Target, the DUF11 domain-containing protein from Moraxella: MTVSPPQTPQQGSSAGIWSVVNAFIVQNINGQETLTPINADTTVKSGDTLEYQGLFTNNSPERVRSMEVTLSIADGLVLVGGIHPKFPHATIDGSRFTRSPIRANIGGQVQELPLSDYKALRWTLEDIGIGGTSVVKYRARLK

Starting nanobody, numbered sequentially rather than by an antibody scheme: DVQLVESGGGLVQPGGSLRLSCAASESISGWLTMAWYRQGPGEQRELVAVIILGLLTFYADSVKGRFTISRDNAKNMVYLLMSNLRPEDTAVYYCNRKDDEPWGQGTQVTVSS

Here is the predicted structure of the unmutated complex.
Amino acid sequence: MTVSPPQTPQQGSSAGIWSVVNAFIVQNINGQETLTPINADTTVKSGDTLEYQGLFTNNSPERVRSMEVTLSIADGLVLVGGIHPKFPHATIDGSRFTRSPIRANIGGQVQELPLSDYKALRWTLEDIGIGGTSVVKYRARLK
Amino acid sequence: DVQLVESGGGLVQPGGSLRLSCAASESISGWLTMAWYRQGPGEQRELVAVIILGLLTFYADSVKGRFTISRDNAKNMVYLLMSNLRPEDTAVYYCNRKDDEPWGQGTQVTVSS
């Protein structure tokens, strides 16, 4: 049983790399986080914070030395943090990826762009052994 | 207002593969849900695959492990990659924003045994 990867190019997809995206509703109760899995029947409300987890499993007969994975952030969602691994490349225009945090020179001053401008995150995953799974994560708020 | 045009169907042998395409007439980047349905001869239309909240995918039990839904927001496209096709997959396939009117013409997939 497999779940399709997100809208991203992936090396070795379906043939040797198995990917799935799971998401969770993040709730803070008295300082304690609870992650509730989202399934087909779950209702998510405007303002809820979601944690997305991309899982990439090397289901080929050989070690994977390097692969790029990209998770998009839909326009109905706002990236708020929880990014792991840290410092992925990111895009604000959907095509040009730059190492995060993204900074731009605006009016002669270098500014860090807000996470709300980010449209996708891209990680380079290295050294994925046979049968190994690597995980990437981010958190977004539903508008 | 919004038009969704399905393509990529055809005649294929059992065990074969096809990739269906769904072209949208406007930007789909704000659409959190897109789905593929199918309708066989004399049957009700059934949900085959759905992508919700931008990235989460779910499948009918009959196609799990064989079909893959994906989307490309930059191209305003939704795809259904079908592999290891079986005669019972023969149907007209439709894409939609999850059971939303109106429906397109669909694309015929025929798996001959």
């Amino acid at each position: 049983m497999t779940v399709s990867p997100p809208q991203t190019p992936q090396q070795g997809s379906s043939a040797g790399i198995w990917s799935v995206v799971n998401a969770f509703i993040v709730q803070n109760i008295n300082g304690q986080e609870t992650l509730t899995p989202i399934n087909a029947d779950t209702t998510v409300k405007s303002g809820d914070t979601l944690e997305y987890q991309g899982l990439f499993t090397n289901n080929s007969p050989e070690r994977v030395r390097s692969m790029e994975v990209t998770l998009s952030i839909a326009d109905g969602l706002v990236l708020v943090g929880g990014i792991h691994p840290k410092f992925p490349h990111a895009t604000i225009d959907g095509s040009r990826f730059t190492r995060s945090p993204i900074r731009a020179n605006i009016g002669g001053q270098v500014q860090e762009l807000p996470l709300s401008d980010y449209k996708a995150l891209r990680w380079t995953l290295e050294d994925i052994g046979i049968g190994g799974t690597s995980v990437v994560k981010y958190r977004a708020r539903l508008k | 207002d919004v038009q969704l045009v399905e393509s990529g169907g055809g005649l294929v042998q059992p065990g074969g593969s096809l990739r269906l395409s769904c072209a949208a007439s406007e930007s789909i980047s704000g659409w959190l849900t897109m789905a593929w349905y199918r309708q066989g001869p004399g049957e009700q239309r059934e949900l085959v695959a759905v992508i919700i909240l931008g990235l989460l995918t779910f499948y009918a039990d009959s196609v799990k492990g064989r079909f893959t839904i994906s989307r490309d927001n930059a191209k305003n496209m939704v795809y259904l990659l079908m592999s290891n096709l079986r005669p019972e997959d023969t149907a007209v396939y439709y894409c939609n924003r999850k059971d939303d009117e109106p429906w397109g013409q669909g694309t015929q997939v025929t798996v001959s045994s």

All structures and mutation effects described here come from computational prediction, and none has been measured.

## Design 1: positions 55 and 56

The starting nanobody serves as the first parent. With valine in place of Leu55 and tyrosine in place of Leu56, both in CDR2, predicted affinity falls sharply. In the parent, Leu55 rests against the target's Pro6, Val21, Tyr52 and Tyr138, and Leu56 against its Val21, Asn22, Ala23, Ile38 and Tyr52. The mutant cannot be placed reliably. Shortening one leucine while enlarging its neighbour may spoil their fit to this largely nonpolar surface.

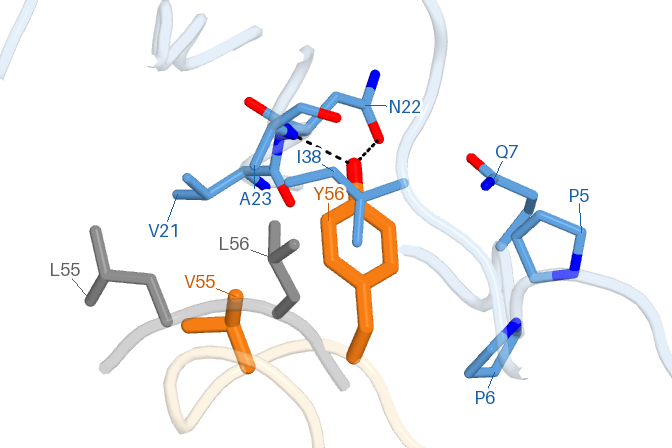
Valine in place of Leu55 and tyrosine in place of Leu56, with old side chains gray, new ones orange, and target residues including Pro6, Val21 and Ile38 blue. Each close-up shows one of several predicted models, with close polar atoms joined by dashes; only those that persist from model to model count as bonds in the text.

## Design 2: positions 30, 58 and 59

Threonine in place of Gly30 in CDR1, with leucine in place of Phe58 and valine in place of Tyr59 in CDR2, is predicted to diminish binding greatly. The parent's Phe58 lies on target loop residues Asn39 and Ala40, whereas Gly30 only grazes the target's Asp75 and Tyr59 has no steady partner. No dependable complex emerges. Losing the Phe58 ring is a plausible cause, though the other mutations could disturb the binder's own loops.

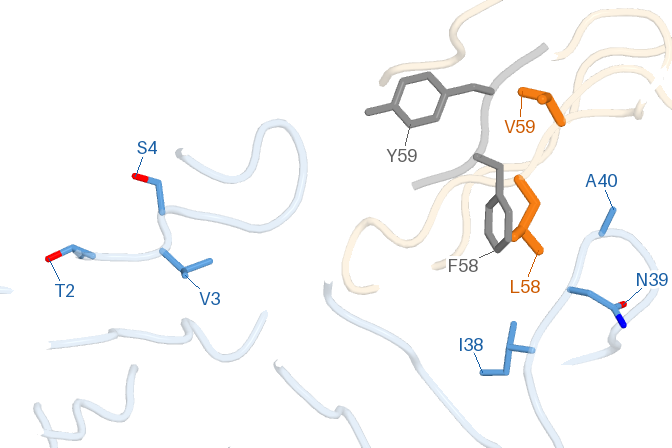
Leucine in place of Phe58 and valine in place of Tyr59, shown with target Ile38, Asn39 and Ala40.

## Design 3: positions 32 and 54

This design has methionine in place of Leu32 in CDR1 and alanine in place of Gly54 in CDR2. The modelled interaction gets much weaker, and its geometry becomes uncertain. Both original residues only brush the target, Leu32 at Ala74, Gly76 and Leu142, and Gly54 at Ala74. Such light contacts do not explain so large a loss.

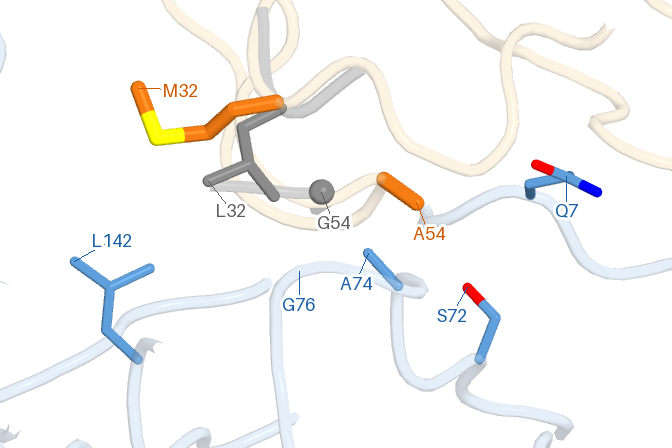
Methionine in place of Leu32 and alanine in place of Gly54, overlaid on the parent's pose beside target Ala74, Gly76 and Leu142.

## Design 4: positions 53 and 57

When CDR2 carries isoleucine in place of Leu53 and valine in place of Thr57, predicted affinity drops steeply. The parent's Leu53 touches target Ile38 and forms a backbone hydrogen bond with target Tyr52, while Thr57 makes no lasting contact. The mutant finds no well-defined position. Isoleucine branches closer to the backbone than leucine and may fit poorly here, but its effect cannot be separated from removing the Thr57 hydroxyl.

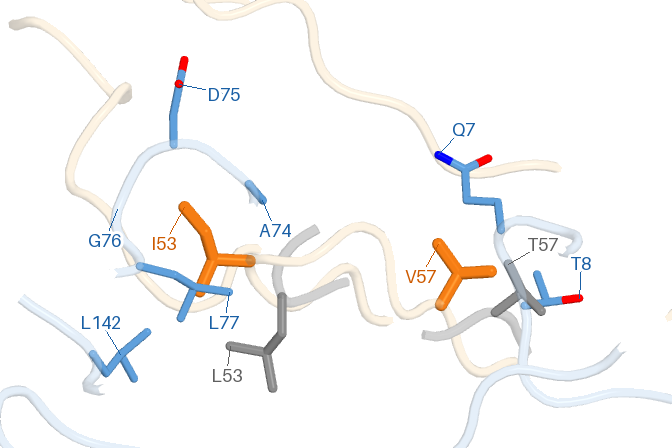
Isoleucine in place of Leu53 and valine in place of Thr57, with target Thr8, Ala74, Leu77 and Leu142.

## Design 5: positions 56 and 59

Phenylalanine in place of Leu56 and serine in place of Tyr59 make the modelled interaction far weaker. Of the two original residues, only Leu56 consistently meets the target, around Ala23, Ile38 and Tyr52. The new contacts are too uncertain to read. Phenylalanine preserves hydrophobicity, so if position 56 is responsible, the difficulty probably lies in size or shape.

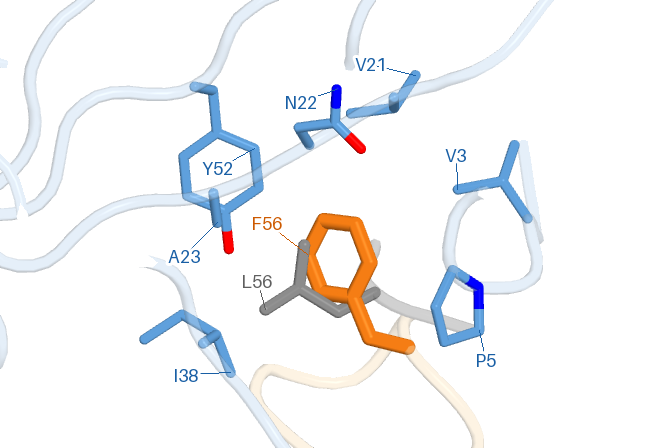
Phenylalanine in place of Leu56, with target Val21, Ala23, Ile38 and Tyr52.

## Design 6: positions 53 and 56

Here the binder takes phenylalanine in place of Leu53 and valine in place of Leu56, and predicted affinity falls a long way. Both leucines engage the target's Ile38 and Tyr52 in the parent, and the mutant has no trustworthy placement. Valine may be too short to reach these partners, or the ring may not suit this arrangement. The paired mutations leave the question open.

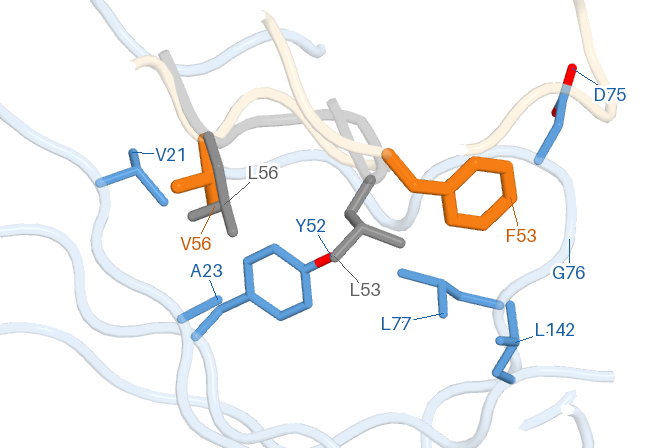
Phenylalanine in place of Leu53 and valine in place of Leu56, with target Ala23, Tyr52, Leu77 and Leu142.

## Design 7: positions 29 and 32

Two CDR1 mutations, threonine in place of Ser29 and phenylalanine in place of Leu32, are predicted to diminish binding, though less severely than the preceding ones. The parent's Ser29 sits against target Asp75 and holds it through hydrogen bonds, including one between backbones, while Leu32 is peripheral. Threonine keeps a hydroxyl, but added bulk at either position might disturb that pairing. The model is too unsure of the complex to confirm this.

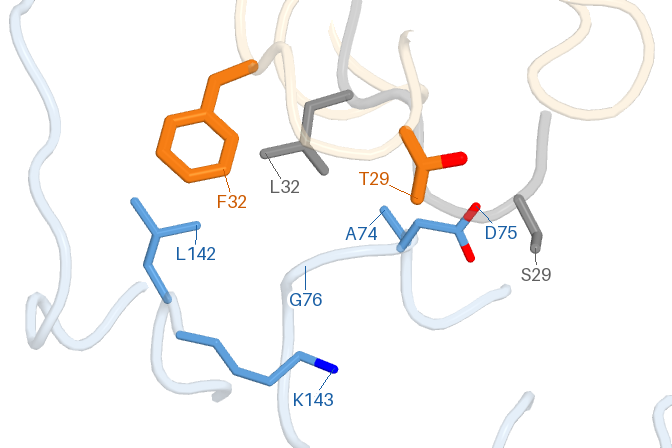
Threonine in place of Ser29 and phenylalanine in place of Leu32, with target Ala74, Asp75 and Leu142.

## Design 8: positions 32 and 58

With glycine in place of Leu32 and tyrosine in place of Phe58, the modelled interaction weakens greatly, and no clear binding arrangement remains. Glycine may loosen CDR1, while tyrosine adds a hydroxyl to a ring that lay against target Asn39 and Ala40. Either could be costly. The starting nanobody is still the parent.

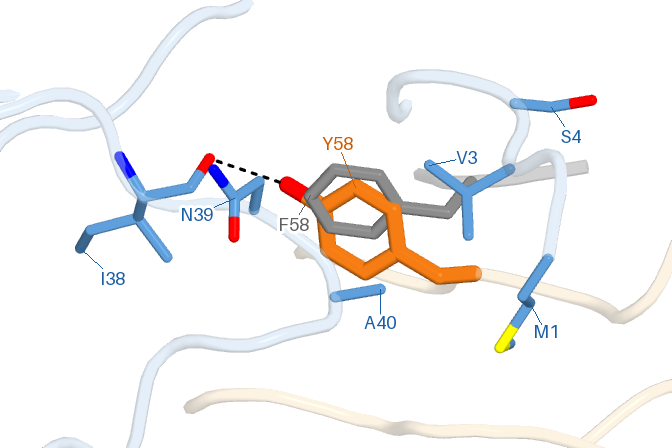
Tyrosine in place of Phe58, with target Ile38, Asn39 and Ala40.

## Design 9: positions 29 and 32

Arginine in place of Ser29 and proline in place of Leu32 are predicted to boost binding, and this design becomes the parent. Arg29 exchanges serine's hydrogen bonds for a salt bridge to target Asp75, and Pro32 settles against target Val44.

The binder also shifts. Its Leu53 leaves target Ile38 and Tyr52 for Leu77, and its Leu55 loses target Val21. New hydrogen bonds join framework Asn73 to target Asp75 and CDR3 Lys98 to the backbone of target Ala40. Charge pairing and a stiffer CDR1 may both contribute, but neither mutation can be credited alone.

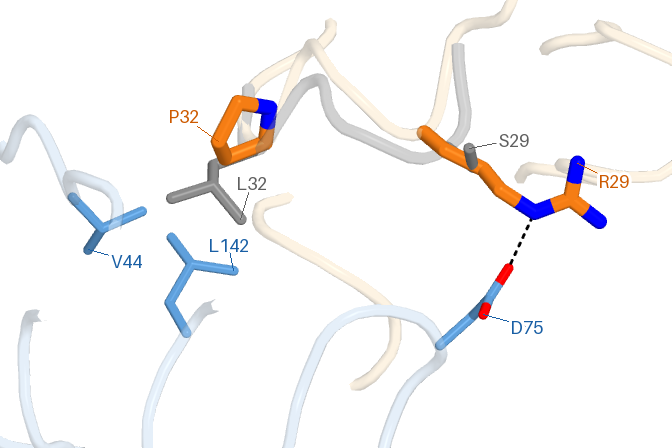
Arginine in place of Ser29 and proline in place of Leu32, with the old binder overlaid on the new pose near target Val44, Asp75 and Leu142.

## Design 10: positions 54 and 55

With glutamate in place of Gly54 and asparagine in place of Leu55, predicted affinity rises, and both mutations are carried forward. The binder moves again. Glu54 lies against target Ala74, which glycine hardly reached, and Asn55 keeps leucine's contact with target Tyr52 while adding a hydrogen bond to it. Tyrosine offers a hydroxyl as well as a ring, which may be why a small amide suits this spot.

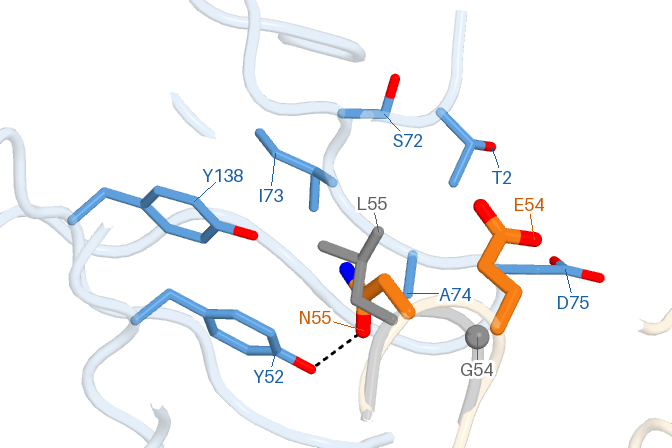
Glutamate in place of Gly54 and asparagine in place of Leu55, with target Tyr52, Ala74 and Asp75.

## Design 11: positions 56 and 58

The new parent receives tyrosine in place of Leu56 and leucine in place of Phe58, and the modelled interaction gets far weaker. Before mutation, Leu56 covers target Ala23, Ile38 and Tyr52, and Phe58 covers target Ile38, Asn39 and Ala40. Afterwards the binder docks differently: Tyr56 meets target Trp18 and Val20 and hydrogen-bonds to Asn22, while Leu58 meets target Trp18, Thr57 and Asn59. These new contacts apparently do not make up for the abandoned patch.

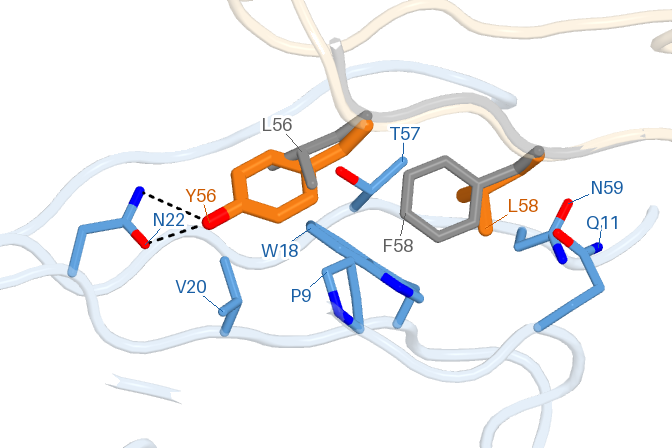
Tyrosine in place of Leu56 and leucine in place of Phe58, with the old binder overlaid on the new pose near target Trp18, Val20, Asn22 and Asn59.

## Design 12: positions 55, 56 and 58

Leucine in place of Asn55, valine in place of Leu56 and leucine in place of Phe58 send predicted affinity sharply down. The mutations remove the amide that bonds to target Tyr52 and shrink both side chains bordering target Ile38. The model cannot settle on a complex, suggesting that hydrophobic character alone is not enough along this stretch.

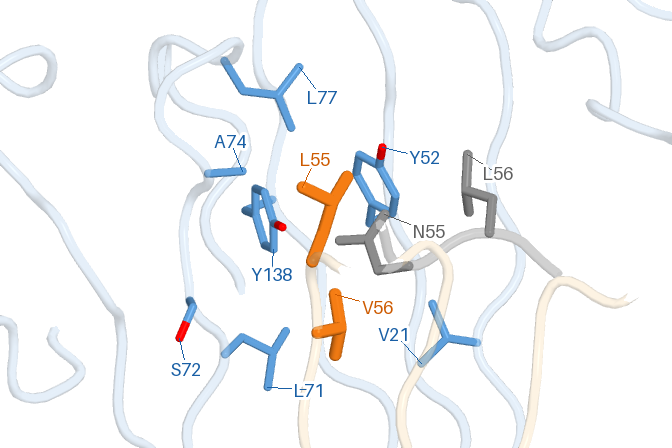
Leucine in place of Asn55 and valine in place of Leu56, with target Val21, Tyr52 and Ala74.

## Design 13: positions 50 and 58

In CDR2, asparagine in place of Val50 and tyrosine in place of Phe58 are predicted to diminish binding severely. Both parent residues press against target Ala40, and the mutant's position is unresolved. Each mutation brings a polar group towards the alanine's methyl, where it might lose water without gaining a hydrogen-bond partner.

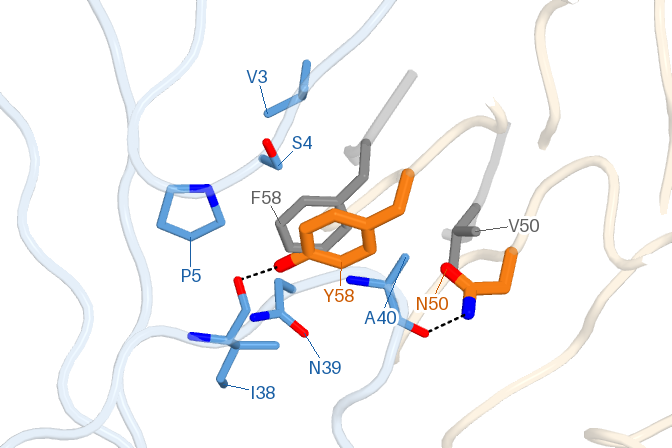
Asparagine in place of Val50 and tyrosine in place of Phe58, with target Ile38, Asn39 and Ala40.

## Design 14: positions 29 and 98

This design puts lysine in place of Arg29 and methionine in place of Lys98. The modelled interaction becomes much weaker. In the parent, Arg29 pairs with target Asp75, and Lys98 forms a salt bridge to target Asp41 besides its hydrogen bond to Ala40. In the shifted mutant, Lys29 has no stable partner, Met98 merely skims target Ala40, and Pro32 leaves target Val44. The lost salt bridges probably matter, and keeping a positive charge at position 29 does not preserve its contact here.

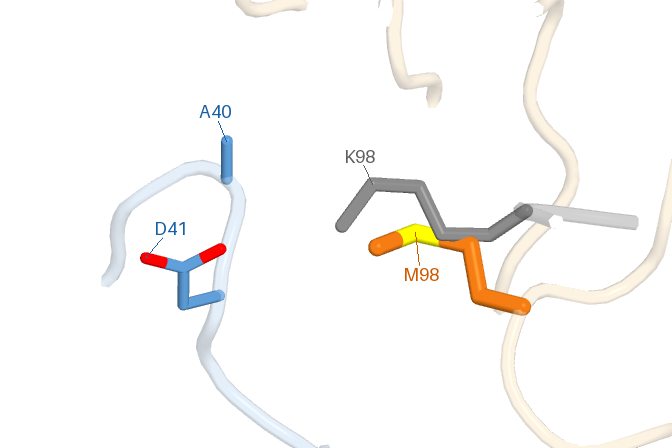
Methionine in place of Lys98, with target Ala40 and Asp41.

## Design 15: positions 53, 57 and 100

With phenylalanine in place of Leu53, proline in place of Thr57 and, in CDR3, lysine in place of Asp100, the modelled interaction gets stronger. This design becomes the parent. Where Leu53 rested on target Leu77, Phe53 spans the target's Val44, Leu50, Ala74, Leu77 and Leu142, although binder Pro32 and Ile52 lose their packing against Val44. Pro57 only grazes target Thr8, and position 100 has no steady contact before or after.

Fuller coverage of this hydrophobic patch is the likeliest explanation, though it is not isolated. The same phenylalanine accompanies a loss in design 6, which has a different parent and also replaces Leu56.

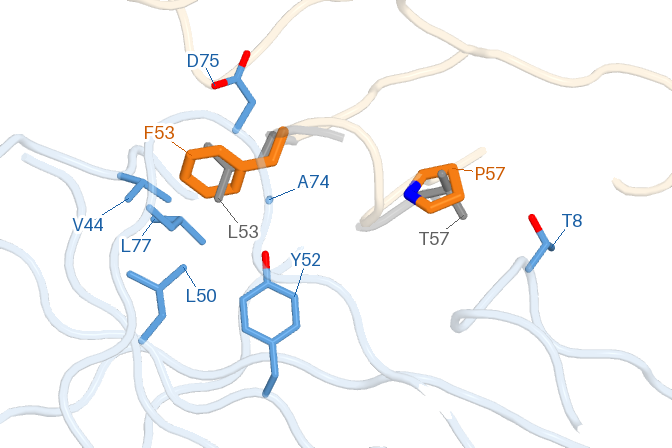
Phenylalanine in place of Leu53 and proline in place of Thr57, with target Thr8, Val44, Leu50, Ala74 and Leu77.

## Design 16: positions 56, 57 and 58

Histidine in place of Leu56, aspartate in place of Pro57 and histidine in place of Phe58 cause a large fall in predicted affinity. The parent's Leu56 and Phe58 flank target Ile38, with Pro57 scarcely involved, and the mutant yields no credible docking. A run of polar side chains is probably a poor match for the target's nonpolar Ala23, Ile38 and Ala40.

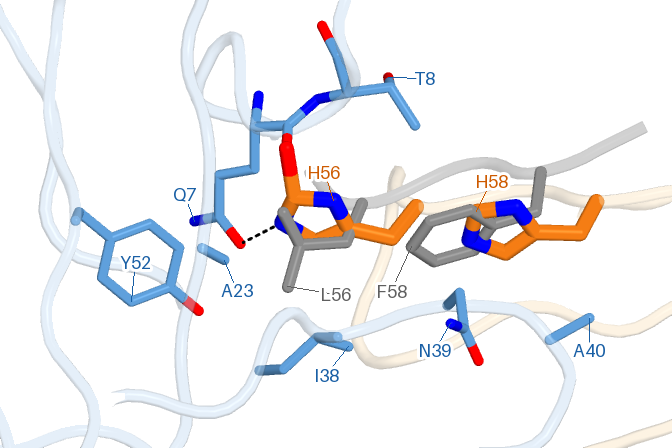
Histidine in place of both Leu56 and Phe58, with target Ala23, Ile38, Ala40 and Tyr52.

## Design 17: positions 52 and 57

Given methionine in place of Ile52 and serine in place of Pro57, both in CDR2, the binder's predicted affinity falls. Ile52 lightly touches target Ile38, Asn39, Thr42 and Val44, whereas Met52 sits more firmly on Ile38, Ala40 and Thr42. Ser57 brushes target Ser4, Pro5 and Pro6, binder Leu47 and Ala60 gain target Met1, and Phe58 gains target Pro5. However, Phe53 loses target Val44, and Lys98 its salt bridge to target Asp41. Those losses seem to outweigh the added contact.

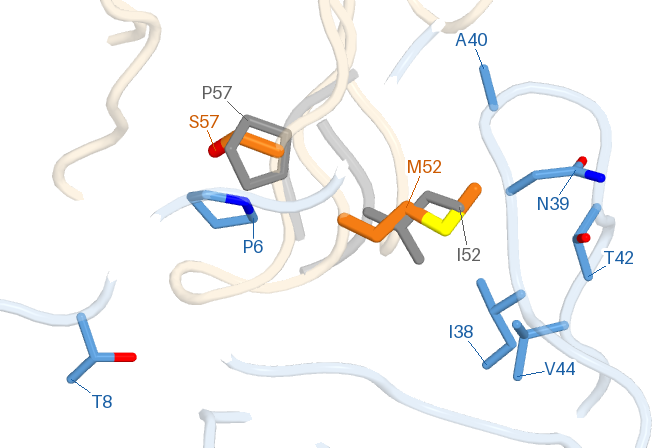
Methionine in place of Ile52 and serine in place of Pro57, with target Pro6, Ile38, Ala40 and Thr42.

## Design 18: positions 55 and 56

Tryptophan in place of both Asn55 and Leu56 is predicted to diminish binding greatly. The parent residues sit side by side on target Tyr52, with Asn55 supplying a hydrogen bond, and the mutant cannot be located with confidence. Two adjacent indole rings are probably too bulky for this surface.

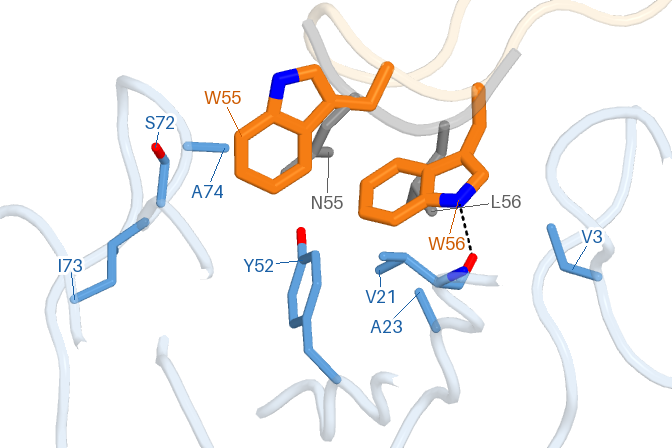
Tryptophan in place of both Asn55 and Leu56, with target Val21, Ala23, Tyr52 and Ala74.

## What the target favors

Design 15 is the best overall, with predicted binding far stronger than that of the starting nanobody. It carries the mutated residues Arg29, Pro32, Phe53, Glu54, Asn55, Pro57 and Lys100.

Its sequence: DVQLVESGGGLVQPGGSLRLSCAASESIRGWPTMAWYRQGPGEQRELVAVIIFENLPFYADSVKGRFTISRDNAKNMVYLLMSNLRPEDTAVYYCNRKDKEPWGQGTQVTVSS

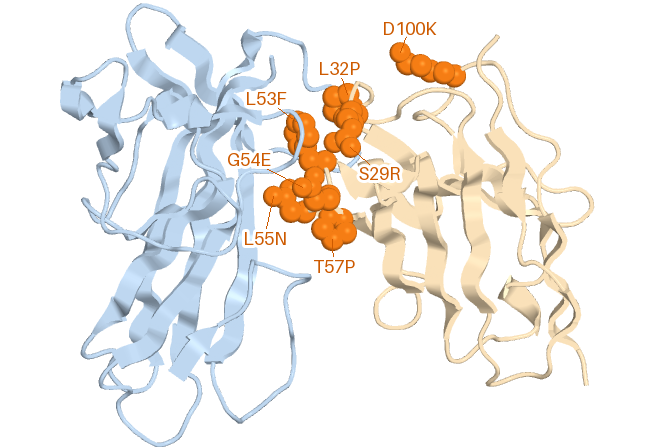
The whole final complex, with the target pale blue, the binder pale orange and the side chains that differ from the start as orange spheres.

The predictions favor a largely hydrophobic CDR2 at the centre of the interface. An aromatic ring at binder position 53 covers the target patch around Val44, Leu50 and Leu77. Leucine at 56 and phenylalanine at 58 flank target Ile38, and a small nonpolar residue at 50 meets target Ala40. Polar side chains suit positions where they find partners: Asn55 bonds to target Tyr52, and Glu54 to the backbone of target Asp75. Positive charges engage the target's acidic loops, with Arg29 at Asp75, supported by binder Asn73, and Lys98 at Asp41. Proline at 32 may help by shaping CDR1.

Because mutations always come in groups, these individual preferences remain inferences. The most consistent warning concerns binder Leu56 and Phe58, since every design that replaces either has much lower predicted affinity. The predictions also disfavor giving up the salt bridges, even in exchange for extra contact with the target's N-terminus.